# Antibody changes at the surface of an ABM domain-containing protein

Target, a eukaryotic ABM domain-containing protein: MGTGVFVTVTVPADKVEEFLKVMEADVKGSRAEKGCQRFDLLDLGDNKFSFYEVYEDADAMAHHKTLPHYKGWADFKAANMDTVGASQTVVKFATAGPFP

Starting antibody Fv, with heavy (H:) and light (L:) chains each numbered sequentially: VH: QVQLVQSGGEVKKPGASVKVSCKASGYTFDKSFFSWVRQAPGQGLEWMGWINRGRGYTNYEQKFQGRVTMTTDTSTGTAYMELRSLTSDDTAVYYCARQELLRSGSGSIYGMAVWGQGTTVTVSS VL: DIQLTQSPDSLAVSLGERATINCKSSQSLYDAEYDGNLLAWYQQKPGQPPKLLIYWASTRESGVPDRFSGSGSGTDFTLTISSLQAEDVAVYYCQQTYLVPLTFGGGTKVDIK

The predicted pose of the binder on its target:
Amino acid sequence: MGTGVFVTVTVPADKVEEFLKVMEADVKGSRAEKGCQRFDLLDLGDNKFSFYEVYEDADAMAHHKTLPHYKGWADFKAANMDTVGASQTVVKFATAGPFP
Amino acid sequence: QVQLVQSGGEVKKPGASVKVSCKASGYTFDKSFFSWVRQAPGQGLEWMGWINRGRGYTNYEQKFQGRVTMTTDTSTGTAYMELRSLTSDDTAVYYCARQELLRSGSGSIYGMAVWGQGTTVTVSS
Amino acid sequence: DIQLTQSPDSLAVSLGERATINCKSSQSLYDAEYDGNLLAWYQQKPGQPPKLLIYWASTRESGVPDRFSGSGSGTDFTLTISSLQAEDVAVYYCQQTYLVPLTFGGGTKVDIK
Repeated sequence: MGTGVFVTVTVPADKVEEFLKVMEADVKGSRAEKGCQRFDLLDLGDNKFSFYEVYEDADAMAHHKTLPHYKGWADFKAANMDTVGASQTVVKFATAGPFP
Repeated sequence: QVQLVQSGGEVKKPGASVKVSCKASGYTFDKSFFSWVRQAPGQGLEWMGWINRGRGYTNYEQKFQGRVTMTTDTSTGTAYMELRSLTSDDTAVYYCARQELLRSGSGSIYGMAVWGQGTTVTVSS
Repeated sequence: DIQLTQSPDSLAVSLGERATINCKSSQSLYDAEYDGNLLAWYQQKPGQPPKLLIYWASTRESGVPDRFSGSGSGTDFTLTISSLQAEDVAVYYCQQTYLVPLTFGGGTKVDIK
């Protein structure tokens, strides 16, 4: 039974290039984690992006938050708190059926 | 009812290693992160790193990277912290502590609710 | 790494009076995923391990007296002891649980005036 989050942010136009570099590392690093079942970056248009994340359990999710690729995202958000950080929404969920 | 019982104090010479044990009782070992925190005499608390027993994940504070190894023994419910190449700056009380997660499935980490009694390591020539 | 700065380094408060301890973070500890501020407070008496008082900035750990309360958000946090008792003489530490390494504040010693 997977534990997941759906994160959405809006990124200022002048920060999109940096954001995409940070998130490329986060996506690649996350997908390499044994306990990460899904990590997809979604482009919603108009500099709005979502992260679709699923982990095997709470331990795997907590572990993800200790890793350099997560820290890269956290640092980027902290540096852009008034824009990116303020725009952030999170929907938490459990997977409802077979997953992956 | 969860208790963390640590191994006894040790006196070491510079350059030696120390391995401190932390035995969990009254709780399943497989659902938590165990942090190691040290405190030099008269000083504050310093987080050294943690290990997840269930998945074997580790994360070490940068200043200890290369000198510390944290392990677990599932069969005994015991966590270990080994610190190598000791100097007098490593003289401290070493604590293990259980890092808690909420059962709600959010994966929240909220603090260290259960601590071992501490292990005094003295490094002197 | 996230730095936590506690103030004051020490304070003396008369029995029954209010003690206020501040903790400032070098960056926001608010996490939208958890909808909370990932900061904890500990009490430590001589020769003892730390004792968890408060987690998520304002949630009191089970068994902790009502006189202990935590408040604040973002970068600024406060531990308040509403009516200081003799057994509250200790050193108090804040800790952020937002990012590894899980750093602690430098501590605040509370004494009776």

All structures and binding changes reported here are predicted, not measured.

## CDR-H2 and CDR-L3

The first step puts glycine in place of H:Arg55, and the predicted effect on binding is a reduction. In the starting design, our initial reference, this CDR-H2 arginine lies against target Glu56 and forms salt bridges with Glu56 and Asp57. Glycine offers this acidic loop no charge, which may be why the variant cannot be placed reliably on the target.

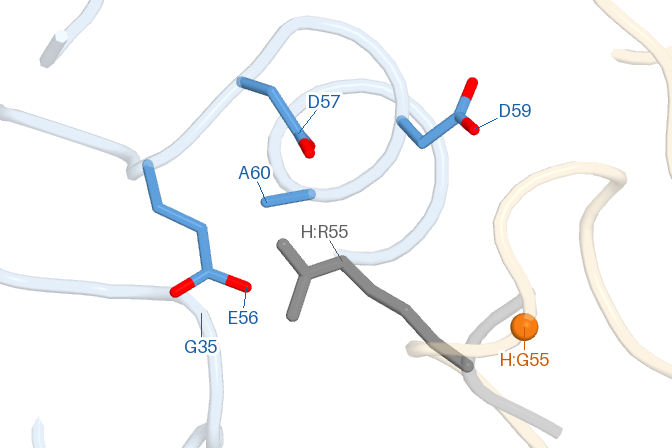
Glycine in place of H:Arg55 near target Glu56 and Asp57, with the old side chain gray, the new residue orange and the target blue. Here and below, any dashes link polar atoms that lie close in one sampled model; the text goes by what most predictions agree on, which may be fewer bonds.

Predicted binding with tryptophan in place of L:Tyr98 is reduced. The CDR-L3 tyrosine only grazes target Ala74 and Lys77, and the variant has no dependable binding geometry. Extra bulk or the missing hydroxyl could matter, but the contacts do not settle it.

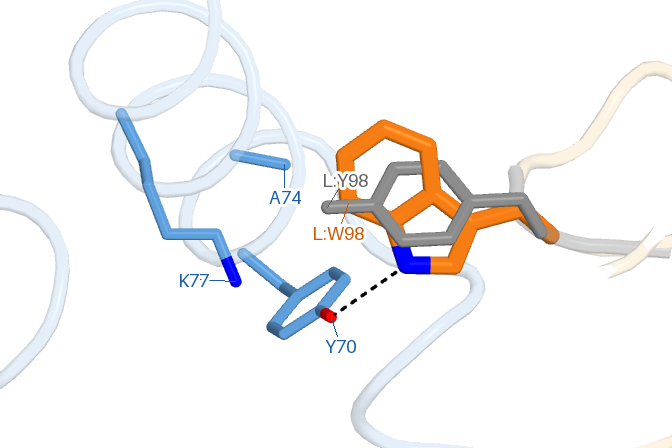
Tryptophan in place of L:Tyr98, with target Tyr70, Ala74 and Lys77.

## CDR-H3 and its neighbours

With aspartate in place of H:Gly107, the modelled antibody binds about as well as the reference. The glycine brushes Ala58, Met61 and Ala62 on a target helix. Aspartate rests against Ala58 while H:Ile101's position, here occupied by H:Leu101, loses that contact, so the change may simply trade one partner for another.

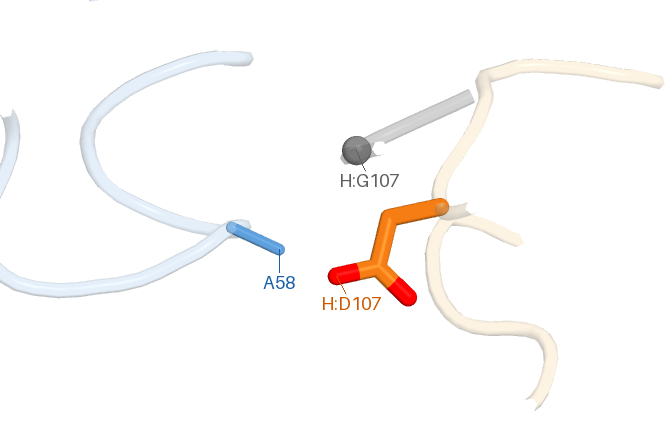
Aspartate in place of H:Gly107 beside target Ala58, with the old binder overlaid on the new pose.

When histidine in place of H:Ser32 and aspartate in place of L:Glu33 are applied together, predicted binding stays about level. In CDR-H1, the histidine loses the serine's faint touch on target Asp59. In CDR-L1, the shorter acid keeps the salt bridge to target Lys65 and lies against that residue instead of Val5 and Val90. H:Leu101 again leaves Ala58. Keeping the charge pair may be what makes this tolerable.

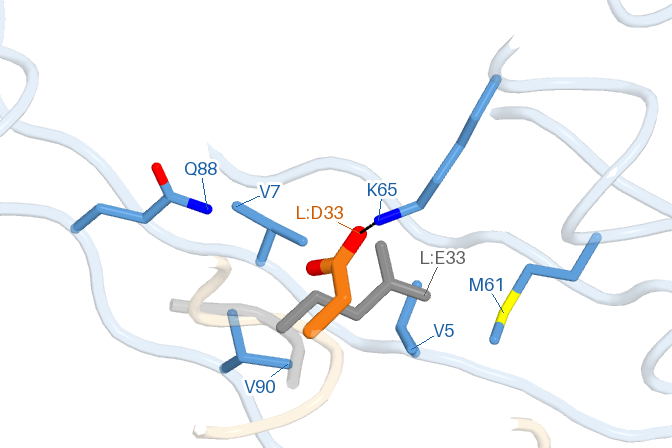
Aspartate in place of L:Glu33, with target Val5, Lys65 and Val90.

Swap in histidine for H:Asn52 and isoleucine for H:Leu101, and the antibody is predicted to be a far stronger binder. Histidine preserves the asparagine's hydrogen bond and packing with target Asp59. Isoleucine, branched nearer the backbone than leucine, keeps Ala58 and Asp59 and adds Ala62.

Elsewhere, H:Arg103 gains a salt bridge to Asp59 and H:Ser106 a backbone hydrogen bond to Lys65, while H:Arg55 loses its packing on Glu56. CDR-H3 seems to sit better on the helix, though neither change can be credited alone. Both enter the reference.

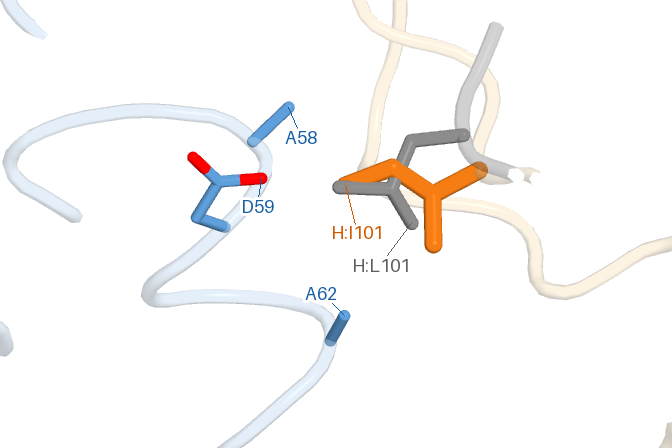
Isoleucine in place of H:Leu101, with target Ala58, Asp59 and Ala62.

The variant with serine in place of H:Gly105 and valine in place of L:Ala32 shows a loss in predicted affinity. Serine, like glycine, only skims target Thr3 and Ala58, and now brushes Lys92 instead of Met61. Valine keeps the alanine's contact with target Gln88 and adds Val90. These contacts do not explain the loss or show which change causes it.

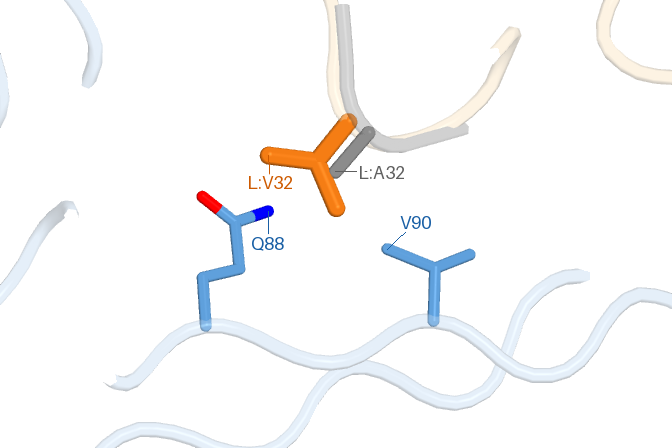
Valine in place of L:Ala32, with target Gln88 and Val90.

## CDR-H2 along the helix and acidic loop

The computed effect of serine in place of H:Arg55, judged against the reference, is weaker binding. The salt bridges to target Glu56 and Asp57 vanish, and serine lies against His63 instead. The interface shifts: H:Phe33 moves from Asp59 to Thr66, H:His52 reaches His63 and H:Tyr57 reaches Leu67, while H:Asn59 loses its packing on Thr66 and H:Ser106 its bond to Lys65. Together with the glycine result, this suggests that a long, positive side chain holds the antibody in register.

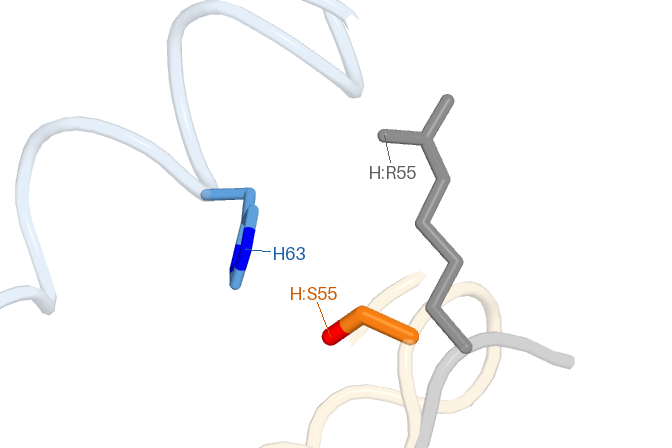
Serine in place of H:Arg55 beside target His63, with the old binder overlaid on the new pose.

Modelled binding with tyrosine in place of H:Asn59 is improved, and the change joins the reference. Asparagine packs against target Thr66 and hydrogen-bonds to its backbone, whereas tyrosine keeps only the packing. A broad ring may cover the threonine well enough to outweigh a hydrogen bond for which water also competes.

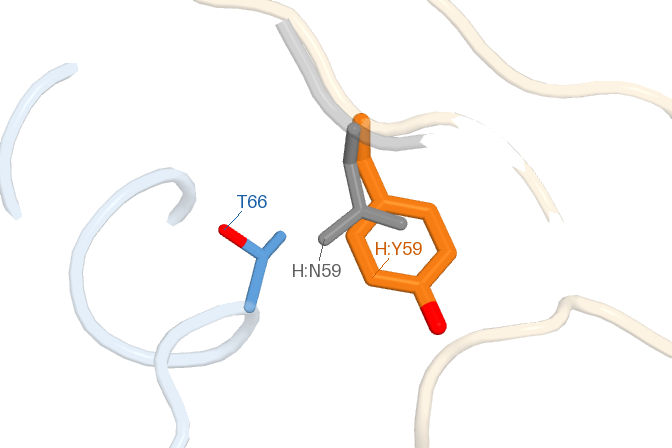
Tyrosine in place of H:Asn59, with target Thr66.

With lysine in place of H:Arg55, the antibody is expected to bind better, so lysine is carried forward. It makes the same salt bridges to target Glu56 and Asp57, consistent with a need for positive charge here. The contacts do not reveal why it surpasses arginine.

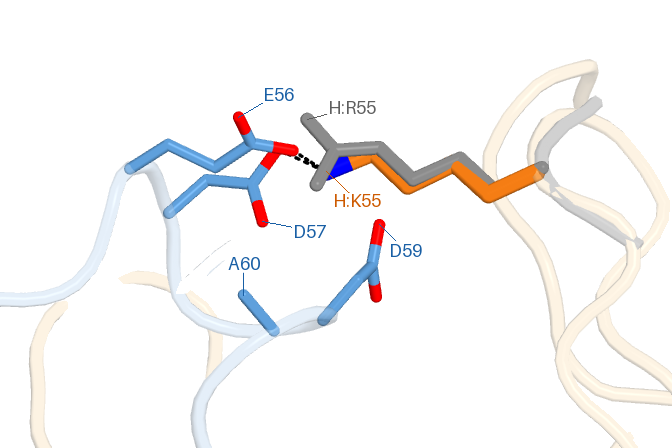
Lysine in place of H:Arg55, with target Glu56, Asp57, Asp59 and Ala60.

## The margins of CDR-H3 and CDR-L1

When glycine replaces H:Ile109, binding is predicted to remain much the same. Neither residue has a lasting contact with the target, although L:Glu33 gains packing on target Lys92. The isoleucine side chain appears dispensable for binding.

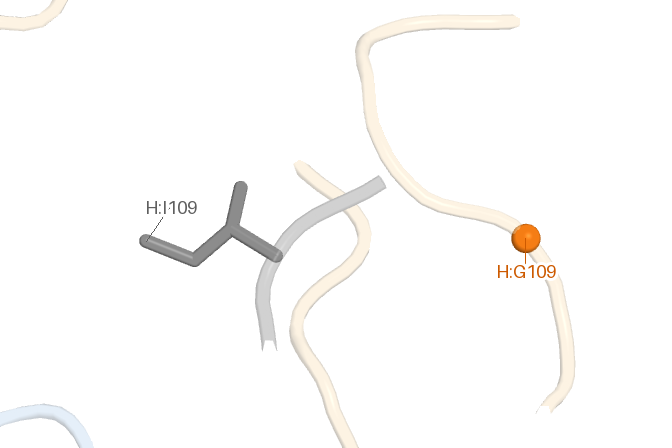
Glycine in place of H:Ile109, with the old binder overlaid on the new pose and no target residue close enough to draw.

Swap in tyrosine for H:Ile109 and alanine for L:Gly36, and the modelled antibody ends up a weaker binder. Tyrosine reaches target Ala62, packing against it and hydrogen-bonding to its backbone. Neither glycine nor alanine at L:36 holds a target contact. Meanwhile H:Ile101 loses Ala58, and L:Glu33 trades its backbone hydrogen bond to target Lys92 for packing. These losses may outweigh the new contacts.

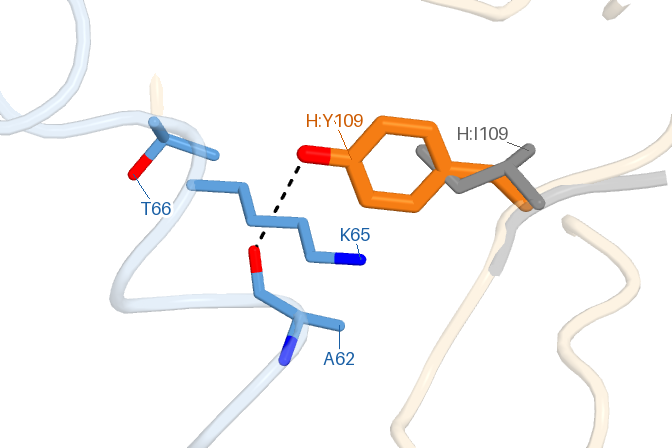
Tyrosine in place of H:Ile109, from the paired change, with target Ala62, Lys65 and Thr66.

Tyrosine in place of H:Ile109, taken alone, gives essentially no change in predicted affinity. It makes the same contacts with Ala62, without the losses elsewhere. The preceding decline therefore points to L:Ala36, alone or in combination with the tyrosine. Glycine permits backbone angles that alanine resists, and CDR-L1 may depend on them.

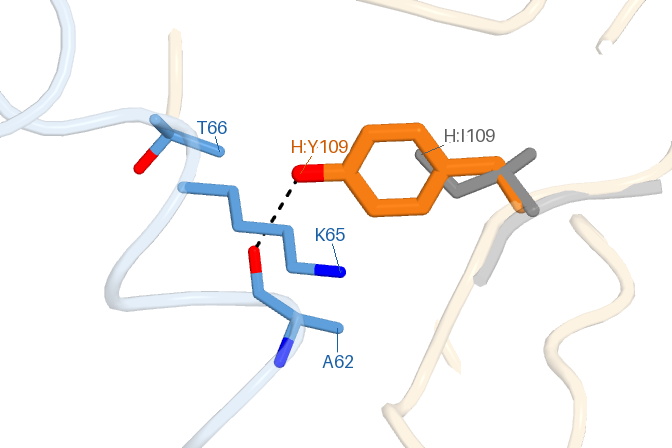
Tyrosine in place of H:Ile109 alone, with target Ala62, Lys65 and Thr66.

The computed effect of glycine in place of H:Ala113 is neutral. Neither residue engages the target steadily, so the missing methyl group probably matters little to the interface.

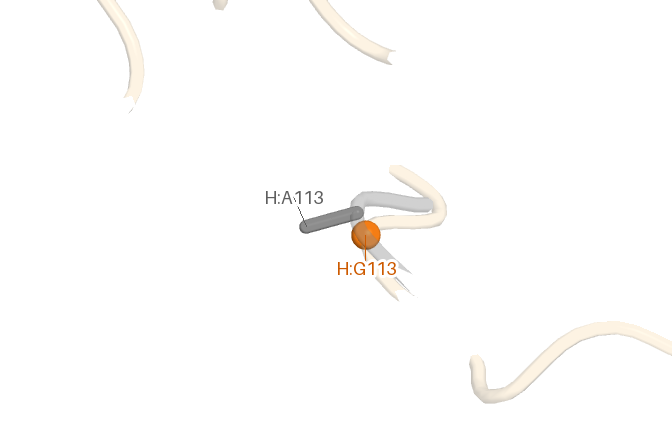
Glycine in place of H:Ala113, with no target residue close enough to draw.

Predicted binding with leucine in place of H:Gly105 and asparagine in place of L:Ser28 is about unchanged. Where glycine skims target Thr3, Ala58 and Met61, leucine settles against Lys92 and Ala94. Asparagine turns the serine's light touch on target Met81 into packing. However, H:Ile101 loses Ala58 and Asp59, so gains at the edge may be offset on the helix.

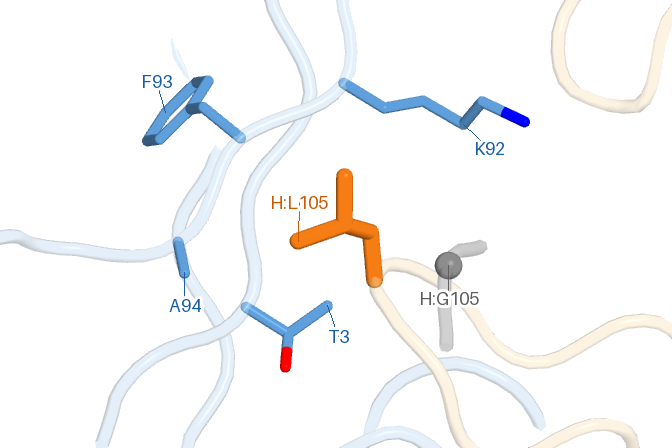
Leucine in place of H:Gly105, with target Thr3, Lys92, Phe93 and Ala94.

With only asparagine in place of L:Ser28, the antibody is expected to bind much like the reference. The closer contact with Met81 recurs without evident benefit, perhaps because a polar amide gains little against methionine. H:Ile101 keeps its contacts, which implicates H:Leu105 in their earlier loss.

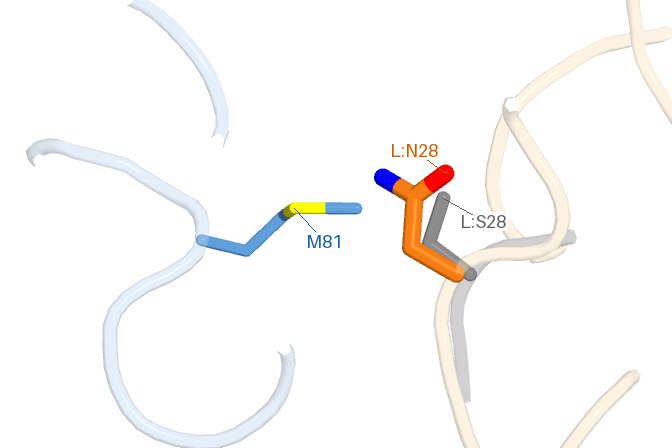
Asparagine in place of L:Ser28, with target Met81.

## The aromatic face of CDR-H2

When asparagine replaces H:Tyr57, predicted binding weakens sharply. The tyrosine spans target Ala60 and His63, while the smaller amide keeps only His63. L:Glu33 also ends up near target Glu53, bringing like charges together. Lost ring coverage and this repulsion may both contribute.

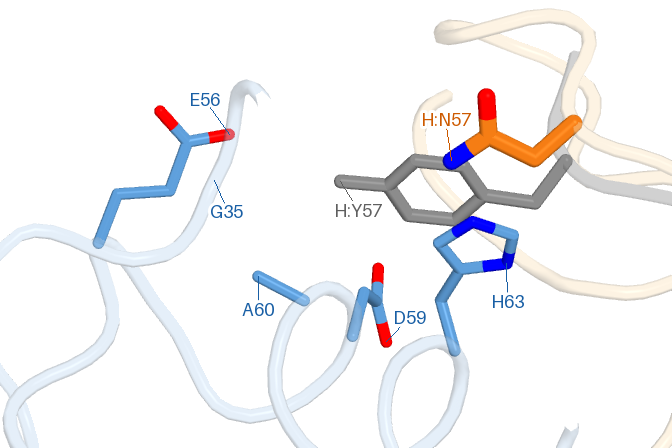
Asparagine in place of H:Tyr57, with target Asp59, Ala60 and His63.

## The resulting interface

The best design carries H:His52, H:Lys55, H:Tyr59 and H:Ile101, with the light chain unchanged. It is predicted to bind far better than the start, and its interface is modelled with confidence.

Final sequences: VH: QVQLVQSGGEVKKPGASVKVSCKASGYTFDKSFFSWVRQAPGQGLEWMGWIHRGKGYTYYEQKFQGRVTMTTDTSTGTAYMELRSLTSDDTAVYYCARQEILRSGSGSIYGMAVWGQGTTVTVSS VL: DIQLTQSPDSLAVSLGERATINCKSSQSLYDAEYDGNLLAWYQQKPGQPPKLLIYWASTRESGVPDRFSGSGSGTDFTLTISSLQAEDVAVYYCQQTYLVPLTFGGGTKVDIK

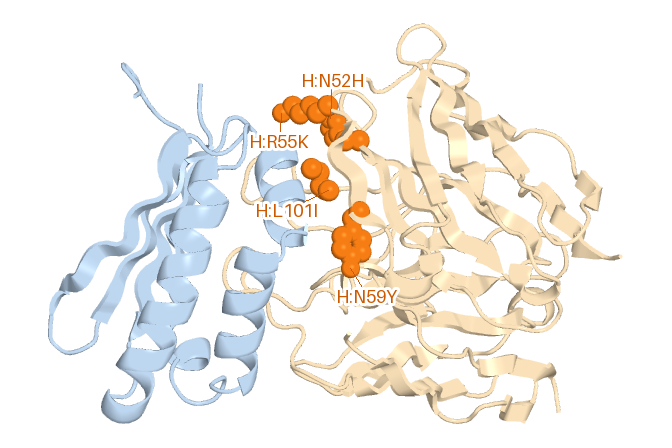
The whole final complex, with the target pale blue, the binder pale orange and side chains that differ from the start as orange spheres.

The predictions favor close coverage of the target helix from Ala58 to Thr66. Aromatic rings suit it: H:Tyr57 over Ala60 and His63, H:Trp50 and H:Tyr59 on Thr66, and H:Phe33 on Asp59 and Ala62. Hydrophobic H:Ile101 and hydrogen-bonding H:His52, favored as a pair, meet around Asp59.

They also favor complementary charges: a positive residue at H:55, preferably lysine, for Glu56 and Asp57, with H:Arg103 facing Asp59 and an acid at L:33 facing Lys65. CDR-L3 completes the site, with L:Tyr98 hydrogen-bonding to Lys77, L:Leu99 against Tyr70 and Ala74, and L:Val100 on Thr66.

The models argue against small neutral residues at H:55, asparagine at H:57, tryptophan at L:98, H:Ser105 paired with L:Val32, and probably alanine at L:36. Added contacts at H:107, H:109 and L:28 bring no predicted gain, so preserving the helix packing and salt bridges takes priority.